The target is thioredoxin from Gammaproteobacteria.

Target sequence: MRRITTHDELEAEAQRHAYLLLKISASWCNPCQIYSPIIESVSKTRSDISVAEVDVDDMPAIRETFHVRSVPTLIMFKNGSAVDSLIGSQAVENVHAWIDHTIQA

Starting nanobody, numbered sequentially along the chain: EVQLVESGGGLVQAGGSLRLSCAASGFTVSEYMMGWYRQAPGKQRVVVASIWRLGRTNYANSVKGRFTISRDNAKNTVYLQMNSLKPEDTAVYYCARKDLILTGAINSWGQGTQVTVSS

Structure prediction before any mutation:
């Protein structure tokens, strides 16, 4: 799972792939660390999405723009446009189902 | 060419209502996360309401229960219904298409429409 620290990196990743799953995390967030292996598994299982992670403190504009009130939070982007968000840690099965729903939309 | 044109602003007494419209061209509003922002004199532009591509909505705490964002896909238009208006709601209101790439979204803003609420 790629860690993104700048807006230029994020923009390049969003342009490279039709679907980008973005994990919003923070260094002080223990649940985010526990969630990471689950999201790595999703990244390795799926070839239809790109997966990346940002620290909410590195890019606070993401918090404001997308109404991120807690971490961890997932956001699905289609061609750079936000489709939906999934708040909090989730079981891997629910993450896959939610991803399928966002792609089918 | 992406264009957003806000309308429906004006002068209204406290307790009144206004409906803002955002006519979009060059893209389909239902395919994007759309939002309304406002900028009071001397303050930064802040998000007021958003509608996600899949229809979910979010509101700033200060307007929750009073404002409603909606869209009409046939007219390619986003609305902001503003009820129970307060003098603190006085601002220029902007429609925006919200993109990951356009954090701080200059090219996805309209020209704005002035809302003035008198006491």
């Amino acid at each position: 799972m790629r860690r993104i620290t700048t807006h230029d990196e994020l923009e390049a990743e969003a342009q490279r792939h039709a679907y980008l799953l973005l994990k919003i995390s923070a260094s002080w967030c223990n649940p985010c660390q526990i969630y990471s292996p689950i999201i790595e598994s999703v990244s390795k299982t799926r070839s239809d999405i790109s997966v990346a992670e940002v620290d909410v403190d590195d890019m606070p504009a993401i918090r404001e723009t997308f109404h991120v009130r807690s971490v961890p939070t997932l956001i699905m982007f289609k061609n750079g446009s936000a489709v939906d968000s999934l708040i909090g840690s989730q079981a891997v099965e629910n993450v896959h189902a939610w991803i399928d729903h966002t792609i089918q939309a | 060419e992406v264009q957003l044109v806000e309308s429906g602003g004006g002068l209204v007494q406290a307790g009144g209502s206004l409906r803002l419209s955002c006519a979009a061209s060059g893209f389909t509003v239902s395919e994007y996360m759309m939002g309304w922002y406002r900028q009071a004199p001397g303050k930064q532009r802040v998000v007021v309401a958003s509608i996600w591509r899949l229809g979910r909505t979010n509101y700033a705490n200060s307007v929750k229960g009073r404002f409603t964002i909606s869209r009409d896909n046939a007219k390619n238009t986003v609305y902001l219904q503003m009820n129970s208006l307060k003098p603190e709601d006085t601002a220029v209101y902007y429609c925006a298409r919200k993109d990951l790439i356009l954090t701080g979204a200059i090219n996805s803003w309209g020209q704005g429409t002035q809302v003035t609420v008198s006491s």

The structures and binding effects described here may be plausible, but all are computed rather than measured.

## Mutant 1: Tyr32Leu and Arg53Phe

The binder's Tyr32, in CDR1, rests on target Ser81, while its Arg53, in CDR2, touches target Lys78 and Val83. Swap in Tyr32Leu and Arg53Phe, and predicted binding ends up far weaker than at the start. No reliable bound structure emerges, and the two mutations' effects cannot be separated.

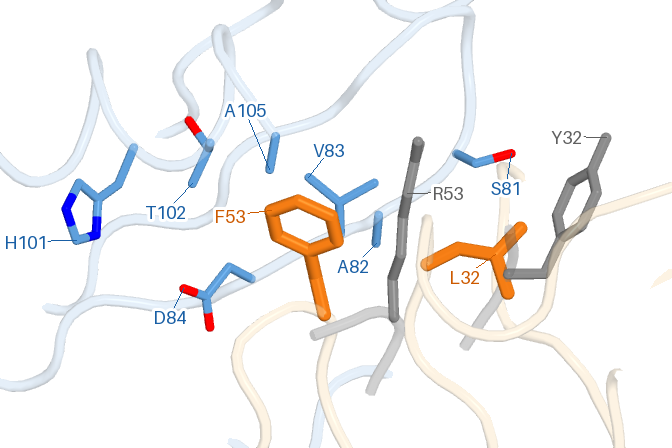
Tyr32Leu and Arg53Phe near target Ser81 and Val83, with old side chains gray, new ones orange and target residues blue. These views use one predicted model apiece and draw its polar contacts as dashes; the discussion ignores those that don't recur across predictions.

## Mutant 2: Met33Ile

Met33, in the binder's CDR1, lies against target Phe66 and Ala82. Met33Ile likely disfavors complex formation, by a wide margin. The binder can no longer be placed with confidence. Both residues are hydrophobic, so shape may matter: isoleucine is shorter and branches near the backbone.

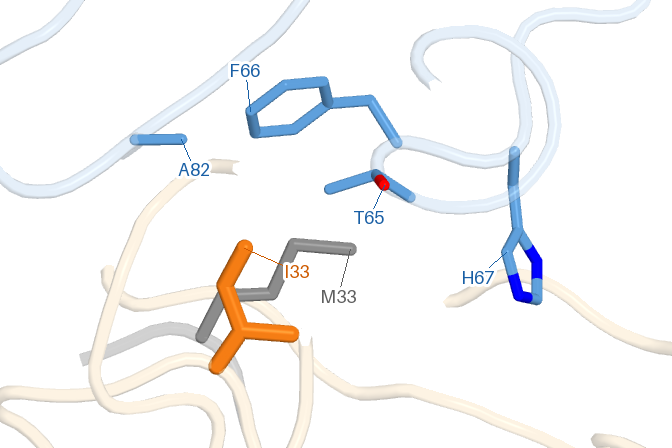
Met33Ile beside target Phe66 and Ala82.

## Mutant 3: Tyr59Asp and Leu100Ser

The backbone of binder Tyr59 (CDR2) hydrogen-bonds to target Arg69. Binder Leu100 (CDR3) nestles against target Leu10, Phe77 and Gly80, sharing a backbone hydrogen bond with the glycine. Versus the starting design, the Tyr59Asp and Leu100Ser mutant is probably a much weaker binder. Its placement is uncertain. Small, polar serine may leave a hydrophobic patch uncovered, though Tyr59Asp could contribute too.

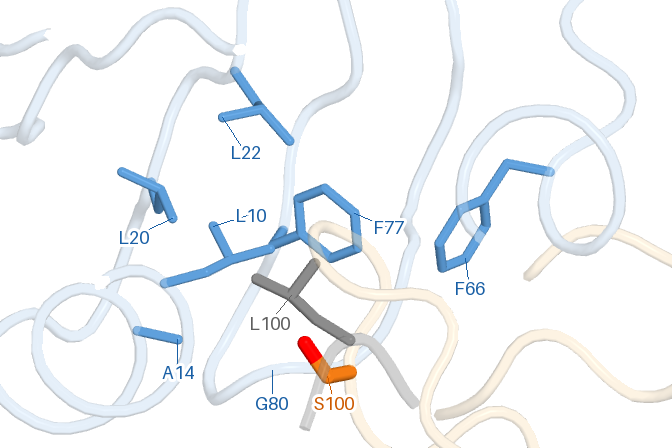
Leu100Ser laid onto the earlier design's pose, with target Leu10, Phe77 and Gly80.

## Mutant 4: Asn58Asp

Binder Asn58, in CDR2, leans on target His67. Introduced into this binder, Asn58Asp is a predicted improvement for binding, and it is carried forward. Aspartate keeps the same contact, so packing alone does not explain the gain. Its negative charge may suit the region around target His67 and Arg69.

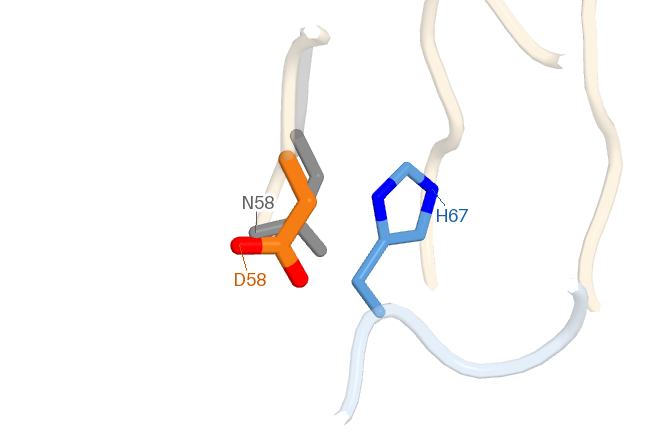
Asn58Asp beside target His67.

## Mutant 5: Met33Tyr and Leu102His

Binder Met33 contacts target Phe66 and Ala82, whereas Leu102 in CDR3 only grazes target Glu11. Modelling says Met33Tyr with Leu102His weakens the interface. Both replacements keep those neighbors, and Tyr33 adds a hydrogen bond to the backbone of target Thr65. However, binder Glu31 loses its hydrogen bond to target Ser81, and binder Ser50 its packing against target His67. The bulkier ring may disturb its surroundings, although its effect is not isolated.

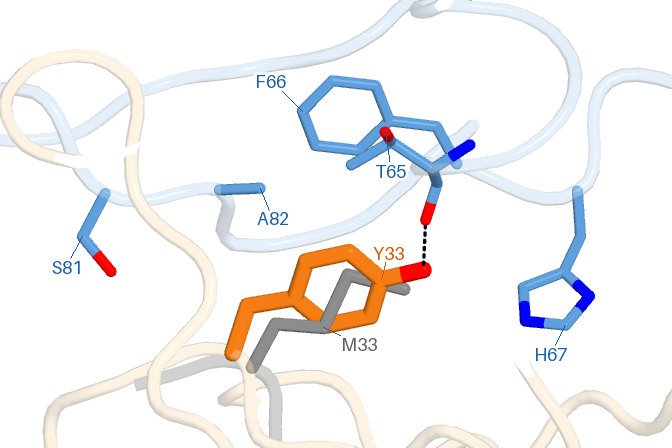
Met33Tyr with target Thr65, Phe66 and Ala82.

## Mutant 6: Arg53Asp

Binder Arg53 touches target Val83 and sits near another positive charge, target Lys78. Swap in Arg53Asp and the nanobody is expected to end up a far weaker binder. Aspartate still reaches Val83, but the binder shifts and its Ser50 stops packing against target His67. Relieving the repulsion seems not to pay, perhaps because arginine helps position the loop.

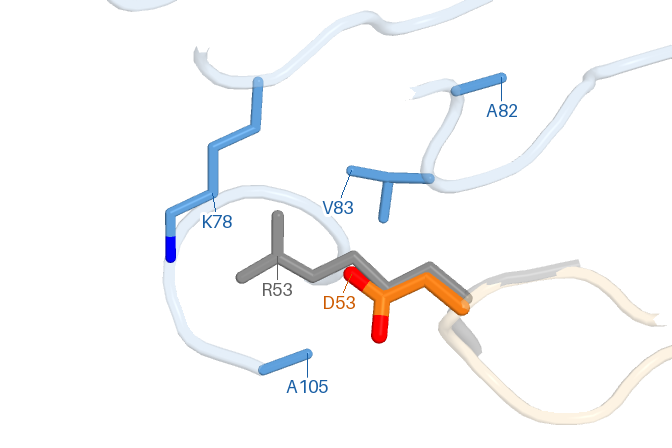
Arg53Asp near target Lys78 and Val83.

## Mutant 7: Met33Leu and Thr103Gly

Binder Met33 sits on target Phe66 and Ala82, and Thr103 in CDR3 brushes target His7 and Glu11. Together, Met33Leu and Thr103Gly likely disfavor complex formation. Leucine keeps methionine's partners, while glycine retains only a faint touch on Glu11. These contacts explain little; a poorer fit of branched leucine or a floppier loop could be responsible.

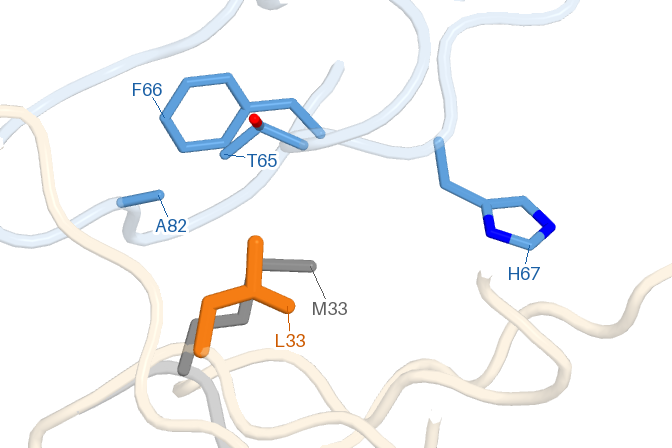
Met33Leu beside target Phe66 and Ala82.

## Mutant 8: Met33His

This mutation puts a ring where binder Met33 meets target Phe66 and Ala82. Versus the best design so far, the Met33His mutant is probably the weaker binder by far. No convincing complex is obtained. A rigid, polar imidazole presumably cannot mold itself to this nonpolar spot as methionine does.

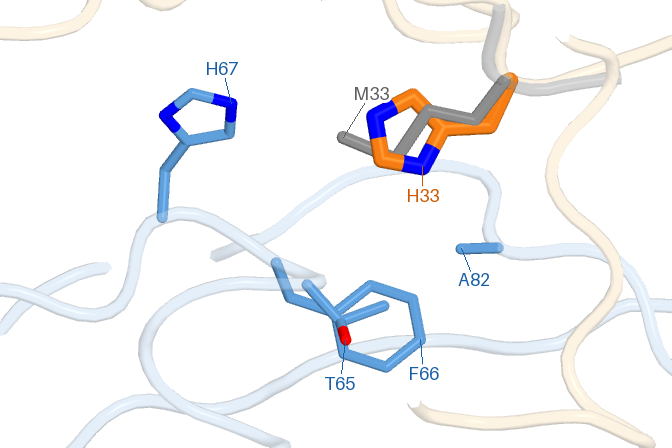
Met33His with target Phe66 and Ala82.

## Mutant 9: Lys98Ile

Binder Lys98, in CDR3, lies along target Thr65 and hydrogen-bonds to its backbone. Introduced here, Lys98Ile is a roughly neutral change for predicted binding, and it is not kept. Isoleucine gives up the hydrogen bond but touches target Phe66 as well as Thr65, so added nonpolar contact may offset the loss.

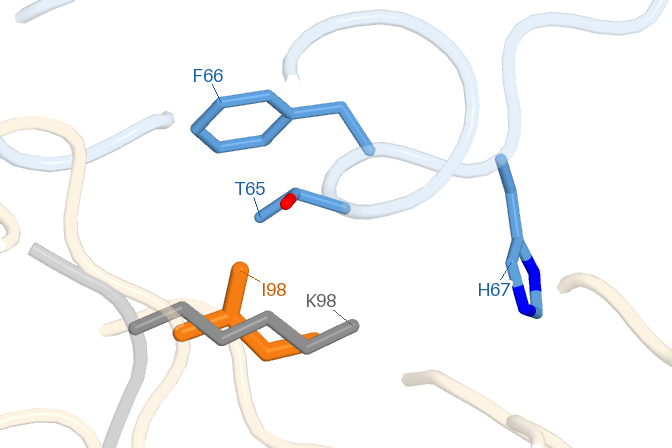
Lys98Ile next to target Thr65 and Phe66.

## Mutant 10: Trp52Lys

Trp52, in the binder's CDR2, spreads over target Phe66, Ile75, Ala82, Asp84 and Ser85. Modelling says Trp52Lys greatly weakens the interface. The mutant has no dependable position on the target. Slender, charged lysine is probably a poor substitute for a broad ring covering a partly hydrophobic surface.

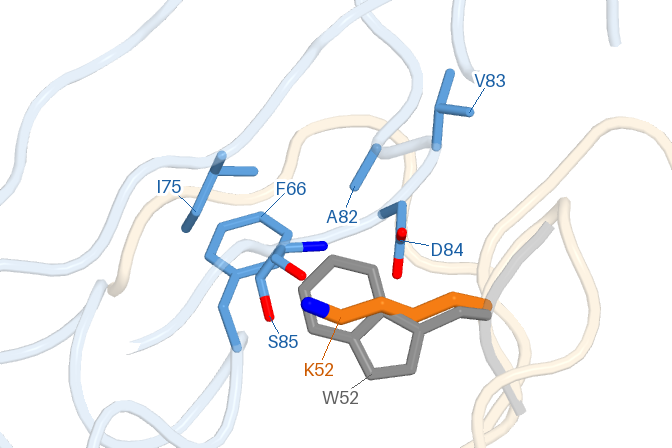
Trp52Lys laid onto the earlier design's pose, with target Phe66, Ile75 and Asp84.

## Mutant 11: Glu31Asn and Asn107Val

Binder Glu31 (CDR1) hydrogen-bonds through its backbone to target Ser81, while Asn107 (CDR3) has no lasting target contact. Swap in Glu31Asn and Asn107Val, and the design ends up a stronger predicted binder, so both are carried forward. Asn31 keeps the backbone bond, Val107 still lacks a steady partner, and binder Ile101 gains contact with target Asn79. The benefit may be indirect, and neither mutation can be credited alone.

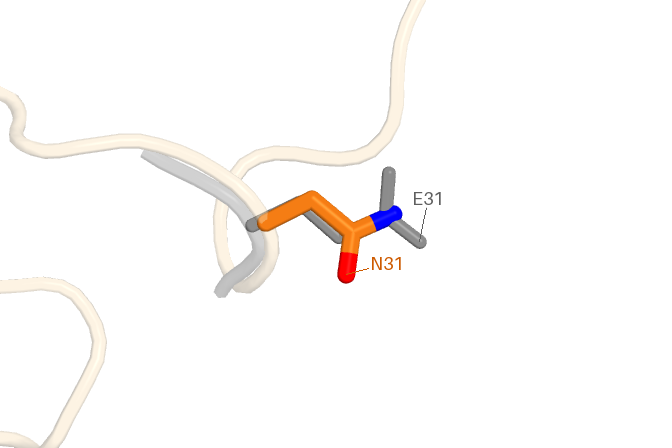
Glu31Asn, with no target residue close enough to be drawn.

## Mutant 12: Ser50Asn and Leu100Phe

Binder Ser50, in CDR2, touches and hydrogen-bonds to target His67. Binder Leu100 now sits among target Leu10, Ala14, Phe66, Phe77 and Gly80. Ser50Asn with Leu100Phe likely disfavors complex formation strongly. No trustworthy binding arrangement results. Both replacements are larger, and either could overcrowd a snug site.

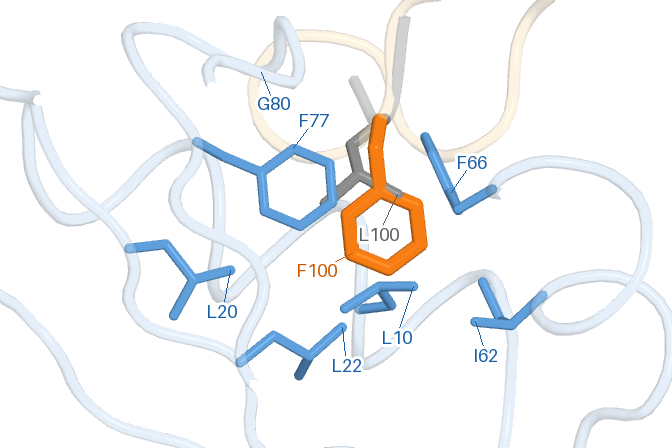
Leu100Phe laid onto the earlier design's pose, among target Leu10, Phe66 and Phe77.

## Mutant 13: Ser50Asp

Here binder Ser50, the partner of target His67, changes alone. Versus the best design so far, the Ser50Asp mutant is probably the weaker binder. Aspartate hydrogen-bonds to the histidine but no longer packs against it. Serine's small, neutral hydroxyl may fit this space better than a larger group.

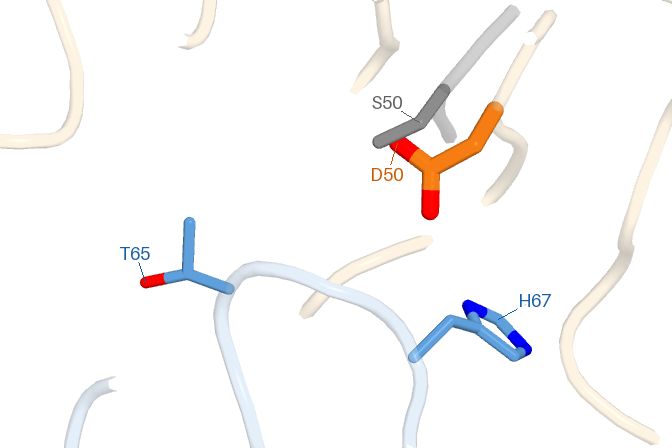
Ser50Asp near target Thr65 and His67.

## Mutant 14: Ile106Leu

Binder Ile106, in CDR3, makes no consistent contact with the target. Introduced into this design, Ile106Leu is an improvement for computed binding, and it is carried forward. Leucine settles against target His7, Ala61, Ile62 and Thr65, all in helices. Moving the branch point away from the backbone apparently lets a side chain of the same size engage this surface.

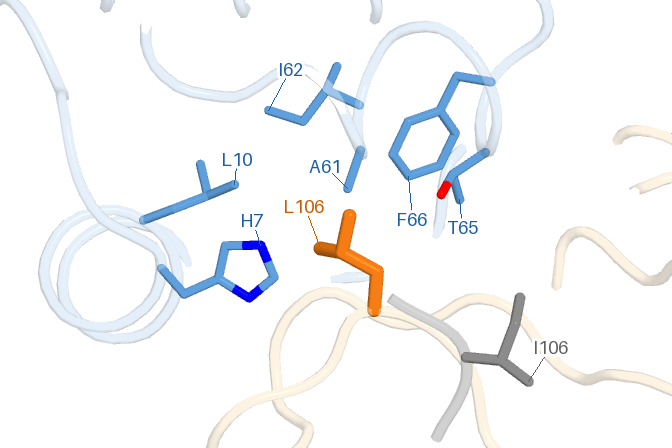
Ile106Leu, with the old binder laid onto the new pose, beside target His7, Ala61, Ile62 and Thr65.

## Mutant 15: Leu54Tyr

Binder Leu54, in CDR2, contacts target Val83, Asp84 and Ala105, and its backbone hydrogen-bonds to that of Val83. Modelling says Leu54Tyr weakens the interface severely. Tyrosine reaches target His101 and Thr102, hydrogen-bonding to the latter's backbone, but loses the Val83 bond and the Asp84 contact. Binder Arg53 also stops packing against target Lys78. Accommodating the ring may pull CDR2 off the target's strand.

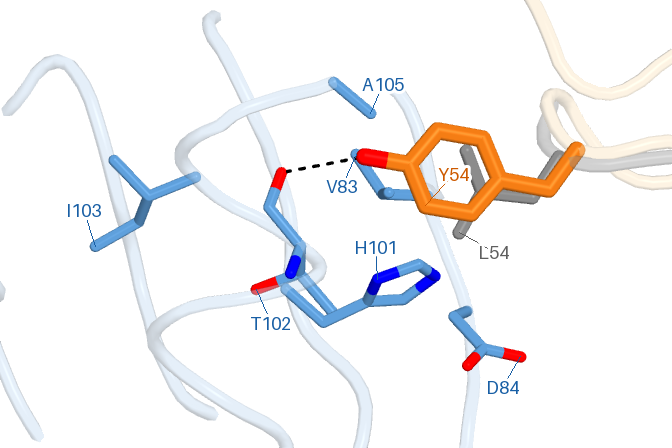
Leu54Tyr with target Val83, Asp84, His101 and Thr102.

## Mutant 16: Met33Thr and Tyr59Glu

Binder Met33 rests against target Phe66 and Ala82, and the backbone of binder Tyr59 bonds to target Arg69. Met33Thr with Tyr59Glu likely disfavors complex formation heavily. Threonine hydrogen-bonds to the Ala82 backbone but loses Phe66, while glutamate merely skims target His67 and Arg69. Among other rearrangements, binder Arg56 loses its bond to the backbone of target Ser85. Losing either the Phe66 packing or the Arg69 bond could contribute.

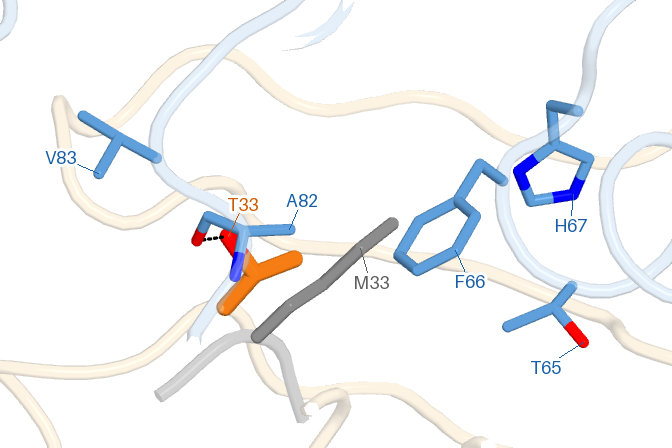
Met33Thr beside target Phe66 and Ala82.

## The resulting design

The best design overall is mutant 14, which carries Glu31Asn, Asn58Asp, Ile106Leu and Asn107Val. It is predicted to bind far better than the start, with a confidently modelled interface.

Final sequence: EVQLVESGGGLVQAGGSLRLSCAASGFTVSNYMMGWYRQAPGKQRVVVASIWRLGRTDYANSVKGRFTISRDNAKNTVYLQMNSLKPEDTAVYYCARKDLILTGALVSWGQGTQVTVSS

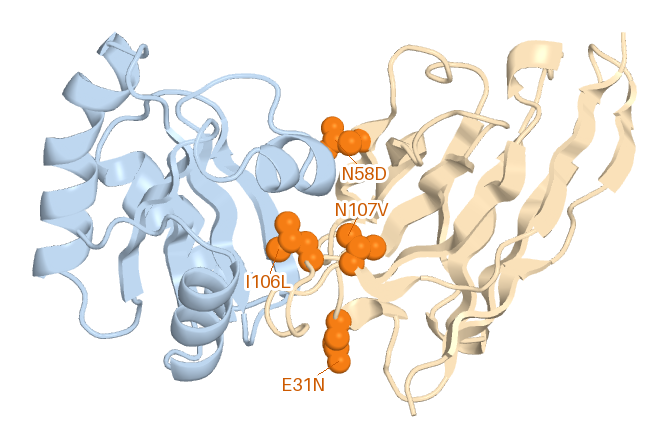
The final complex, with the target pale blue, the binder pale orange and side chains that differ from the start as orange spheres.

## What this target wants

The predictions favor a hydrophobic core around target Phe66. On the binder, this means flexible, unbranched Met33, broad aromatic Trp52 and probably Leu100, though that position changes only in double mutants. Leucine is also favored at binder position 106, against the target's helices, and at 54, beside the strand carrying target Val83.

Around this core, the modelled interface favors small, neutral Ser50 and acidic Asp58 on the binder, both facing target His67. It also retains the binder's Arg53, a salt bridge from binder Arg56 to target Asp84, and backbone hydrogen bonds from binder positions 31, 54, 59 and 100. The binder's Asn31 and Val107 are favored as a pair, and its position 98 accepts lysine or isoleucine.

The predictions argue against branched or ring-shaped side chains at binder position 33, lysine at 52, aspartate at 50 or 53, and tyrosine at 54. They suggest that a new hydrogen bond or a better charge match is worth little if it disturbs the existing fit.